# Substitutions in a minibinder against 3-hydroxyisobutyryl-CoA hydrolase

The starting design is a 64-residue helical minibinder that lays its second helix across the target, 3-hydroxyisobutyryl-CoA hydrolase. Its loops and other helices reach the surrounding surface, which is rich in lysines. All structures and binding outcomes here are computed estimates, and none has been tested by experiment.

Target sequence: MTNVVEFEERHTASGKRLGIARLNSEKSLNALSLEMIQLLQPQLDAWAGDPDIACVWLEGAGEKAFCAGGDIVAMYNAMRDQPGELVDEVADFFSQEYRLDYTIQSYPKPFVLWGDGIVMGGGMGLMNGASHRVVTERSLLAMPEITIGLYPDVGATHFLNQMPQGCGLFLGLTGAQINASDALFLKLADHFVASSSKDQVLSALLDLQWGETASLNQQKVTDVFAQIGATDSKHRPAGQVEPHHELIKELTSGDDISAVTAAITGLETDDKWLSRASKTLANGCPMTAHIVWNQLHFGKDLPLADCFRLELTLSVKCATRGDFAEGIRALLIDKDKQPNWQHASVAEVPAADVDGFFTSPWSQDEHPLADLGHS

Starting binder: SSEEKIQAVLDEEAYDMVLDLVLVFVEESEVDNLDEETRRELVDFFPDFSEDEVRELVRQFLRQ

A model of the two together, with the target as the first chain:
Amino acid sequence: MTNVVEFEERHTASGKRLGIARLNSEKSLNALSLEMIQLLQPQLDAWAGDPDIACVWLEGAGEKAFCAGGDIVAMYNAMRDQPGELVDEVADFFSQEYRLDYTIQSYPKPFVLWGDGIVMGGGMGLMNGASHRVVTERSLLAMPEITIGLYPDVGATHFLNQMPQGCGLFLGLTGAQINASDALFLKLADHFVASSSKDQVLSALLDLQWGETASLNQQKVTDVFAQIGATDSKHRPAGQVEPHHELIKELTSGDDISAVTAAITGLETDDKWLSRASKTLANGCPMTAHIVWNQLHFGKDLPLADCFRLELTLSVKCATRGDFAEGIRALLIDKDKQPNWQHASVAEVPAADVDGFFTSPWSQDEHPLADLGHS
Amino acid sequence: SSEEKIQAVLDEEAYDMVLDLVLVFVEESEVDNLDEETRRELVDFFPDFSEDEVRELVRQFLRQ
Repeated sequence: MTNVVEFEERHTASGKRLGIARLNSEKSLNALSLEMIQLLQPQLDAWAGDPDIACVWLEGAGEKAFCAGGDIVAMYNAMRDQPGELVDEVADFFSQEYRLDYTIQSYPKPFVLWGDGIVMGGGMGLMNGASHRVVTERSLLAMPEITIGLYPDVGATHFLNQMPQGCGLFLGLTGAQINASDALFLKLADHFVASSSKDQVLSALLDLQWGETASLNQQKVTDVFAQIGATDSKHRPAGQVEPHHELIKELTSGDDISAVTAAITGLETDDKWLSRASKTLANGCPMTAHIVWNQLHFGKDLPLADCFRLELTLSVKCATRGDFAEGIRALLIDKDKQPNWQHASVAEVPAADVDGFFTSPWSQDEHPLADLGHS
Repeated sequence: SSEEKIQAVLDEEAYDMVLDLVLVFVEESEVDNLDEETRRELVDFFPDFSEDEVRELVRQFLRQ
């Protein structure tokens, strides 16, 4: 039997070890399953407490993807069987995923995320919290949840709000694909190296004289990437976001989500990246547009743990009162690509319906993530 | 075979998400005349496919 997550430890020159985790479902582009989450969490906890583990490295198997999202098809049948009710399988999956994402964000050691290839949805969640988020010329990143009646979760309330003006809203509404240069500009990644430099990076990390102080070890890892990245910088692709930033600020400047949606979907341009973004929003879930608008406004100053608590509420509400099951049906099950969204347009979504998504089904003490950030 | 490779991709949900994003403006009738940027993205993502296999994959994806 092959485990869906592989673990290995490599001895370094210092005698400490590098902990390597590998998502291992290449055929599914390493889609993050509940089994993967349940294998990762206890191992990452053990490595965090092991004084001989100096650094953790997380990668995806194969040559196509780090992680192309979550394994959401499993939740589809549960949602169909419990219409209008809190769906236990949804709450269990997302609560455990968000706890894992928080574990990575708060990790007490250098945590290298090898973001080579596809990094989408749940893959972005794993990546965003890492201390050394690495992208290559092969990186393709997106938060495409609007296409399936979800919303940008996995900490996106926080990391979309950290982006240059207008970019977080634009990307959350459109699911636009971005590359390594975009990820650096957007503060989604820390380091660029060529995809072919992976073994060079690992060799350099194995040769480090690891110490006992986390901040010094963090700097040693940073220096490895800076040195190799300086040589590899000629391989950076041209980005899309920075060249369009002034237009993105204009497109997102409206006073409400209906105005912003109209500006983006009404855009007339020969630029393909912008045309894809415009069309994706036009076909996307109207309720999701309202969720994105409100999550970014409400979450602007929230601590990360509160962002995850907000997102668990939003995720279970998408499964009960939203369009999540229909989005999965249309795109992934029946594959007709014609979702029957509950509302025909962003402008037609009632405010009271939006408010219902932000209403917790749990009391404060009973929230599955109530303890997050309290250690 | 080519058919088996194509079906393996079409059977995996993660590929549907990627292909849907890349192909949002593409009609089935346009598959043989894709713009160079879209064509290069697809060929680069499927290095083990010939260009004819990529076009057939896209055609079948759009028909679903």

Each round makes one substitution in the reference, meaning the best binder so far, beginning with this design.

## The second helix

Round 1. With isoleucine in place of Asp20, the modelled interface is much less stable. Asp20 rests against target Leu331, which might seem to invite a hydrophobic partner, yet the variant has no reliable placement. That contact does not explain so large a loss, and aspartate stays.

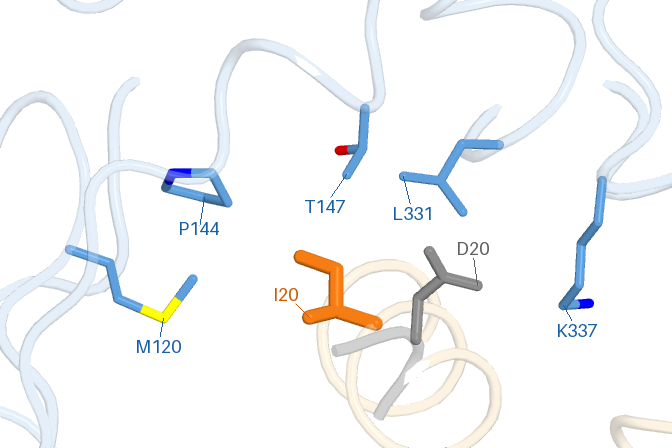
Isoleucine (orange) in place of Asp20 (gray), overlaid on the reference pose, with target residues including Leu331 and Lys337 in blue. Only one of the repeated predictions is pictured each time, with dashes for its possible hydrogen bonds; the text goes by what most predictions agree on, which may be fewer bonds.

Round 2. If lysine is introduced in place of Ala14, the predicted verdict is impaired binding. Alanine sets its methyl group against target Leu29, while the variant cannot be positioned with confidence. A long, charged side chain probably fits this close contact poorly.

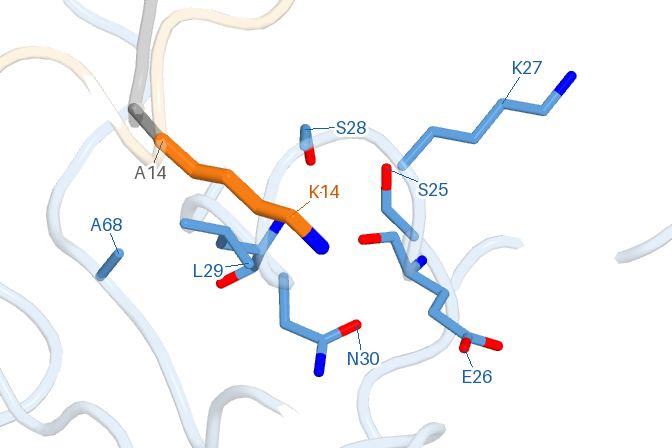
Lysine in place of Ala14, overlaid on the reference pose, near target Ser28 and Leu29.

Round 3 tests isoleucine in place of Met17. Predicted outcome: no appreciable change in affinity. Methionine reaches target Pro144, Ile148, Leu331 and Leu332, whereas the shorter, branched isoleucine retains only Pro144. Binder Glu37 also leaves target Lys272. The contacts do not explain why this costs so little; methionine stays.

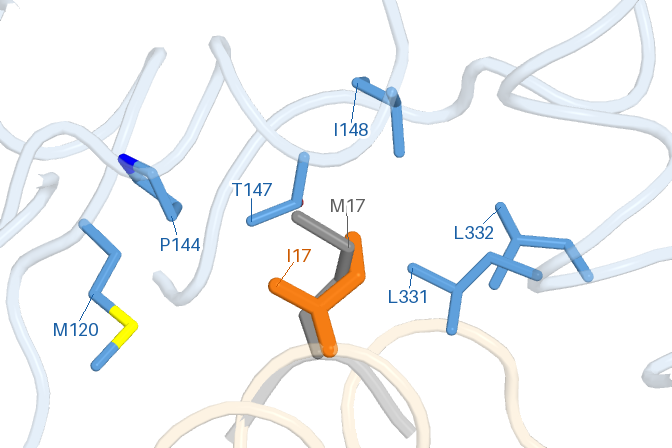
Isoleucine in place of Met17, with target Pro144, Ile148, Leu331 and Leu332.

Round 4. Leucine in place of Glu13 is expected to make the binder inferior to the reference. Glutamate, at the start of the helix, lies against target Val73 and Leu332. Leucine leaves the pose uncertain, suggesting that hydrophobicity alone is not enough to suit these nonpolar neighbours.

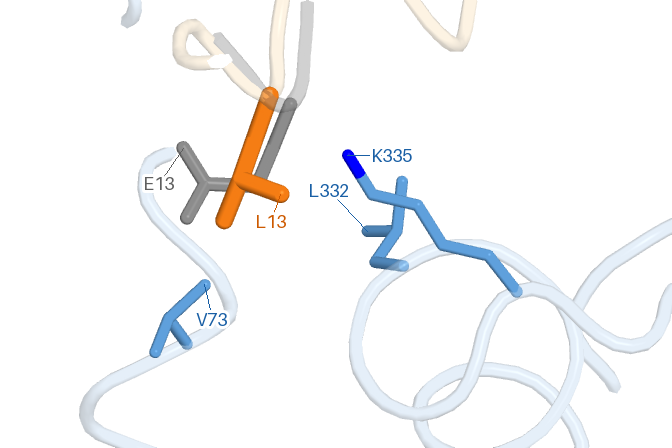
Leucine in place of Glu13, with target Val73, Leu332 and Lys335.

## The third helix and the loops

Round 5. Computed for valine in place of Phe45: essentially unaltered binding. Both side chains touch target Ile118, so a smaller hydrophobic group appears sufficient. Elsewhere, binder Pro47 meets target Lys64, and binder Glu37 loses target Lys272. The reference keeps phenylalanine.

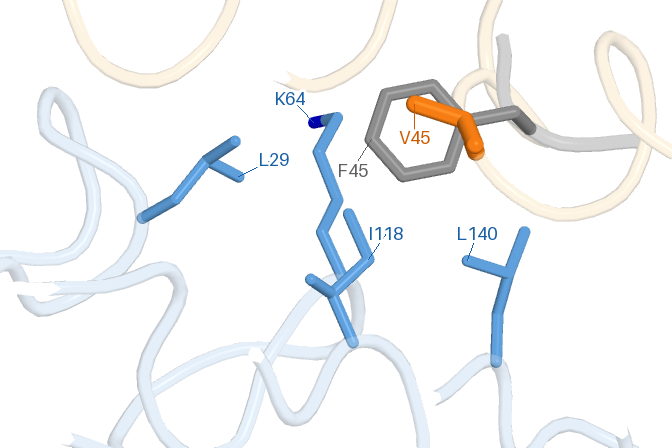
Valine in place of Phe45, with target Leu29, Lys64 and Ile118.

Round 6. With isoleucine in place of Asp35, the predicted interface is far less stable. This loop aspartate forms a salt bridge with target Lys272, and the variant has no dependable pose. Isoleucine cannot pair with a positive charge, which is a likely cause.

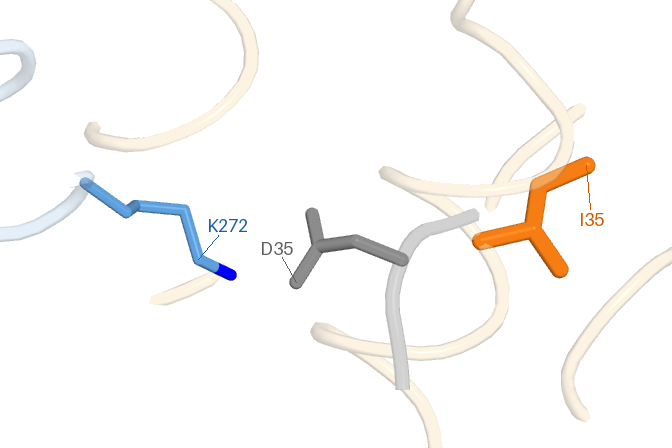
Isoleucine in place of Asp35, overlaid on the reference pose, beside target Lys272.

Round 7. If tryptophan goes in place of Glu12, the computed verdict is impaired binding. Glu12 lies against target Lys27 from the loop before the second helix. The variant's placement is unresolved, but a bulky neutral ring may suit that lysine less than a flexible acid does.

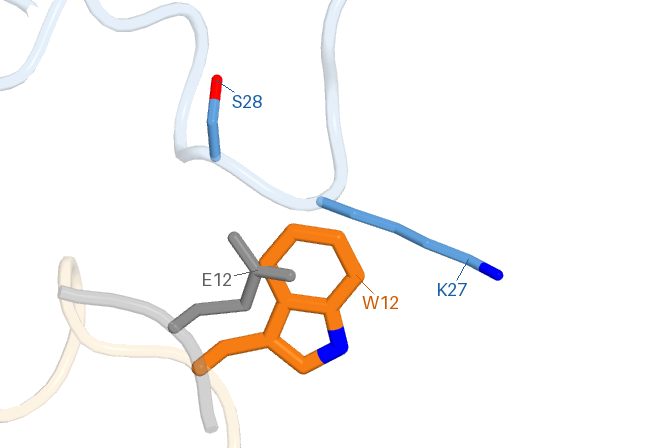
Tryptophan in place of Glu12, with target Lys27 and Ser28.

Round 8 tests aspartate in place of Phe45. Predicted outcome: loss of affinity. No trustworthy pose emerges. Phenylalanine and valine both offer target Ile118 a nonpolar surface, whereas a carboxylate would probably pay a price for shedding water there.

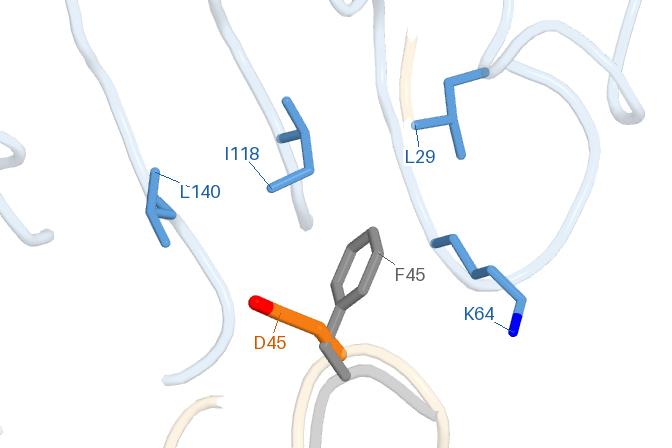
Aspartate in place of Phe45, overlaid on the reference pose, near target Lys64 and Ile118.

## The far end of the second helix

Round 9. Histidine in place of Leu21 leaves predicted binding on par with the reference. Leucine touches target Pro144; histidine instead meets target Ala176 and Gln177, hydrogen bonding to the latter's backbone. Binder Ala14 and Asp20 also pick up target Ser28 and Lys337, respectively. The new contacts seem only to offset the old one.

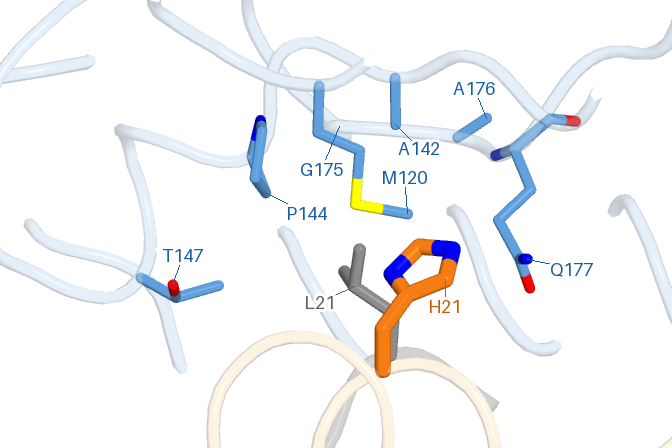
Histidine in place of Leu21, with target Pro144, Ala176 and Gln177.

Round 10. Computed for phenylalanine in place of Leu21: about the same binding. It trades target Pro144 for packing and a backbone hydrogen bond with target Gln177. Binder Ala14 again gains target Ser28, while binder Asp20, Val24 and Glu37 lose target Leu331, Lys279 and Lys272, respectively. The position appears tolerant, and leucine stays.

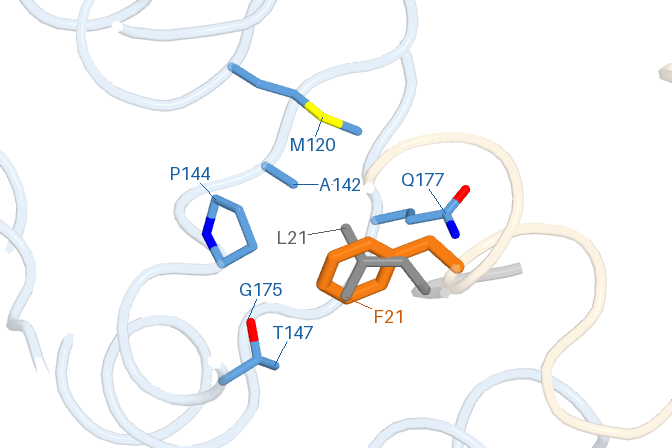
Phenylalanine in place of Leu21, with target Met120, Pro144 and Gln177.

## The flanking helices

Round 11. With proline in place of Phe61, the modelled interface is much less stable. Phe61, in the fourth helix, engages target Lys337 through packing and a backbone hydrogen bond. The variant cannot be placed reliably. Proline lacks the amide hydrogen needed within a helix, so it may distort this segment as well as removing the aromatic contact.

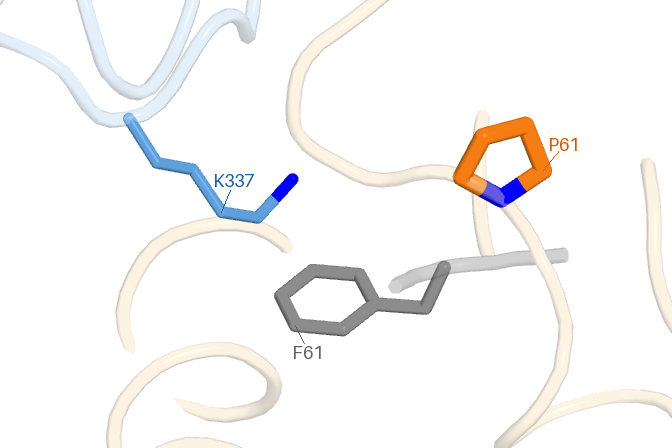
Proline in place of Phe61, overlaid on the reference pose, beside target Lys337.

Round 12. If asparagine is introduced in place of Asp11, the predicted verdict is no real change in binding. Neither residue holds a steady target contact from this spot in the first helix, which probably makes the charge dispensable. Aspartate is retained.

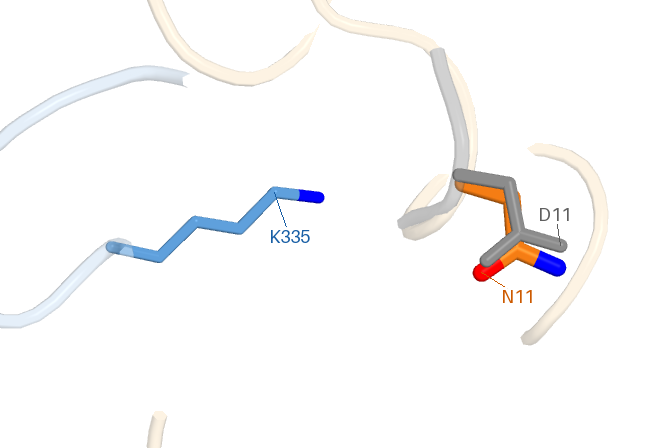
Asparagine in place of Asp11, with target Lys335.

Round 13 tests glutamate in place of Thr38. Predicted outcome: similar affinity. Threonine's hydrogen bond to target Arg276 gives way to salt bridges with target Lys272 and Arg276. However, binder Leu21 loses target Pro144, and binder Glu37 loses target Lys272. Gains and losses may cancel, and threonine stays.

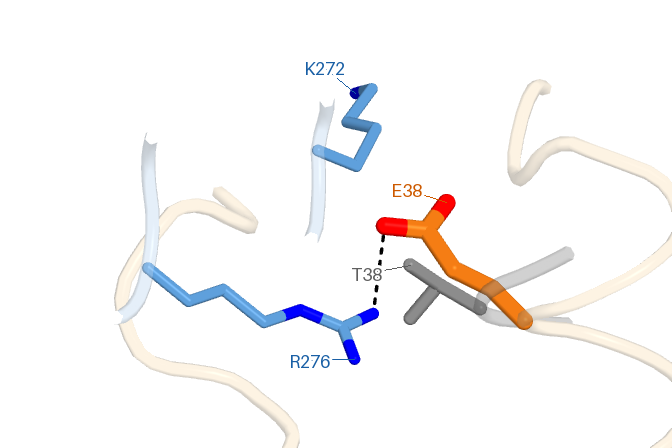
Glutamate in place of Thr38, with target Lys272 and Arg276.

## The start of the second helix and the loop beyond it

Round 14. Proline in place of Glu13 is expected to make the binder far superior to the reference. Proline touches the same target residues, Val73 and Leu332, and binder Asp16 now also rests on target Leu332. At a helix's first position, proline needs no amide hydrogen bond, and its ring may fix the backbone in a shape suited to binding. This variant becomes the reference.

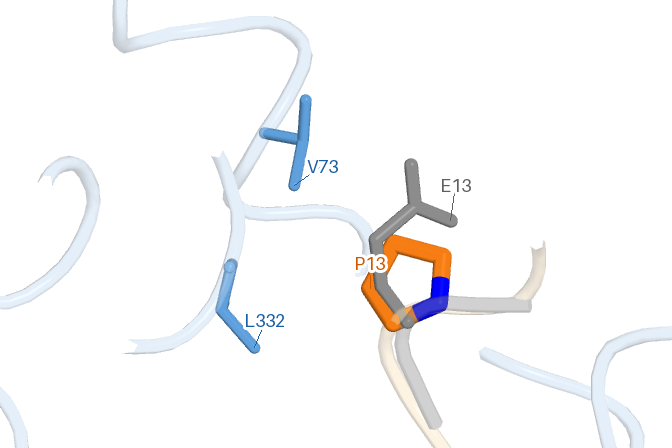
Proline in place of Glu13, with target Val73 and Leu332.

Round 15. Computed for aspartate in place of Phe25: tighter binding. The loop phenylalanine lies across target Ser275, Arg276 and Lys279; aspartate exchanges that packing for a salt bridge with target Lys272. An acid probably complements this basic surface better than an aromatic ring does. Asp25 joins Pro13 in the reference.

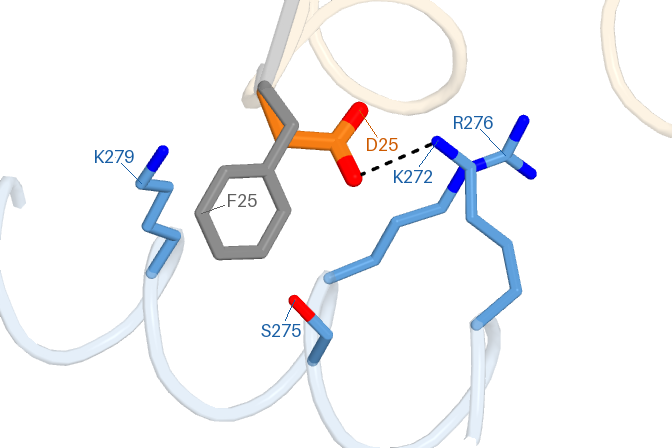
Aspartate in place of Phe25, with target Lys272, Ser275, Arg276 and Lys279.

Round 16. With alanine in place of Val24, the modelled interface is about as stable as before. Alanine keeps target Arg276 but loses target Lys279, while binder Asp25 settles against target Lys272 and Ser275. That adjustment may compensate for the smaller side chain. Valine stays.

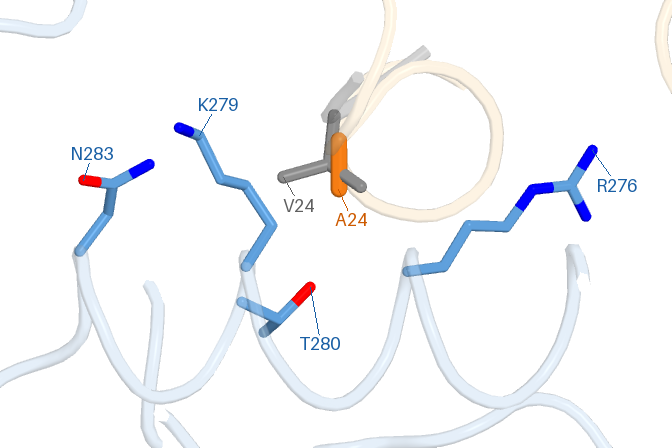
Alanine in place of Val24, with target Arg276 and Lys279.

Round 17. If isoleucine goes in place of Pro13, the predicted verdict is impaired binding. Both touch target Val73 and Leu332, so the contact partners do not explain the difference. Together with leucine's earlier result, this suggests that proline's shape and backbone restraint matter more than hydrophobicity. Proline stays.

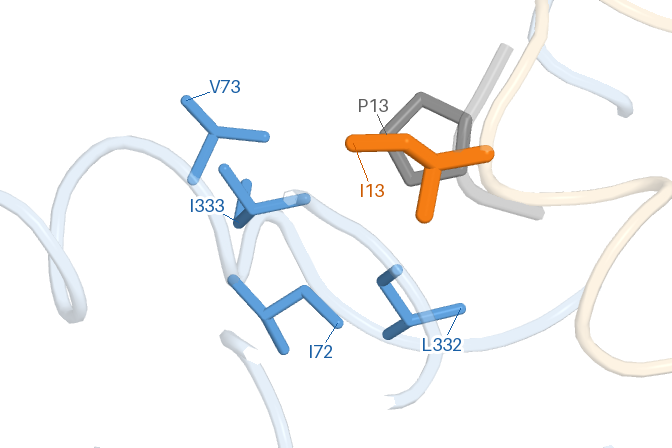
Isoleucine in place of Pro13, with target Val73 and Leu332.

## The whole interface

The best design overall carries proline in place of Glu13 and aspartate in place of Phe25, and its predicted binding is far better than that of the start.

Final binder: SSEEKIQAVLDEPAYDMVLDLVLVDVEESEVDNLDEETRRELVDFFPDFSEDEVRELVRQFLRQ

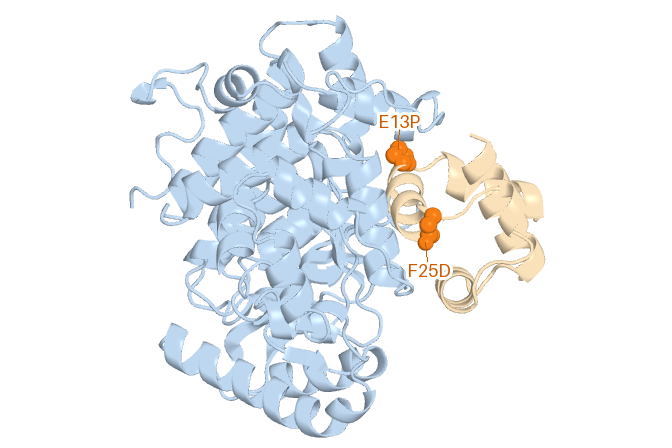
The final complex, with the target pale blue, the binder pale orange, and binder Pro13 and Asp25 as orange spheres.

In this confidently modelled complex, the second helix carries the nonpolar centre of the interface. The predictions favor proline at binder position 13, against target Val73 and Leu332, and a small residue at 14, against target Leu29. Binder Tyr15, Met17 and Val18 extend the packing, and binder Asp16 pairs with target Lys335, although of these only Met17 is varied.

Around the centre, the predictions favor aspartates at binder positions 25 and 35, facing target Lys272, and a hydrophobic side chain at 45, facing target Ile118. They also favor keeping binder Glu12, Asp20 and Phe61, each compared with only one alternative. Binder positions 11, 17, 21, 24 and 38 accept the replacements tried without benefit, even when salt bridges are added.

The binder substitutions they disfavor are isoleucine or tryptophan where tried for the acids at 12, 20 and 35, lysine at 14, aspartate at 45, leucine or isoleucine at 13, and proline at 61 in the fourth helix.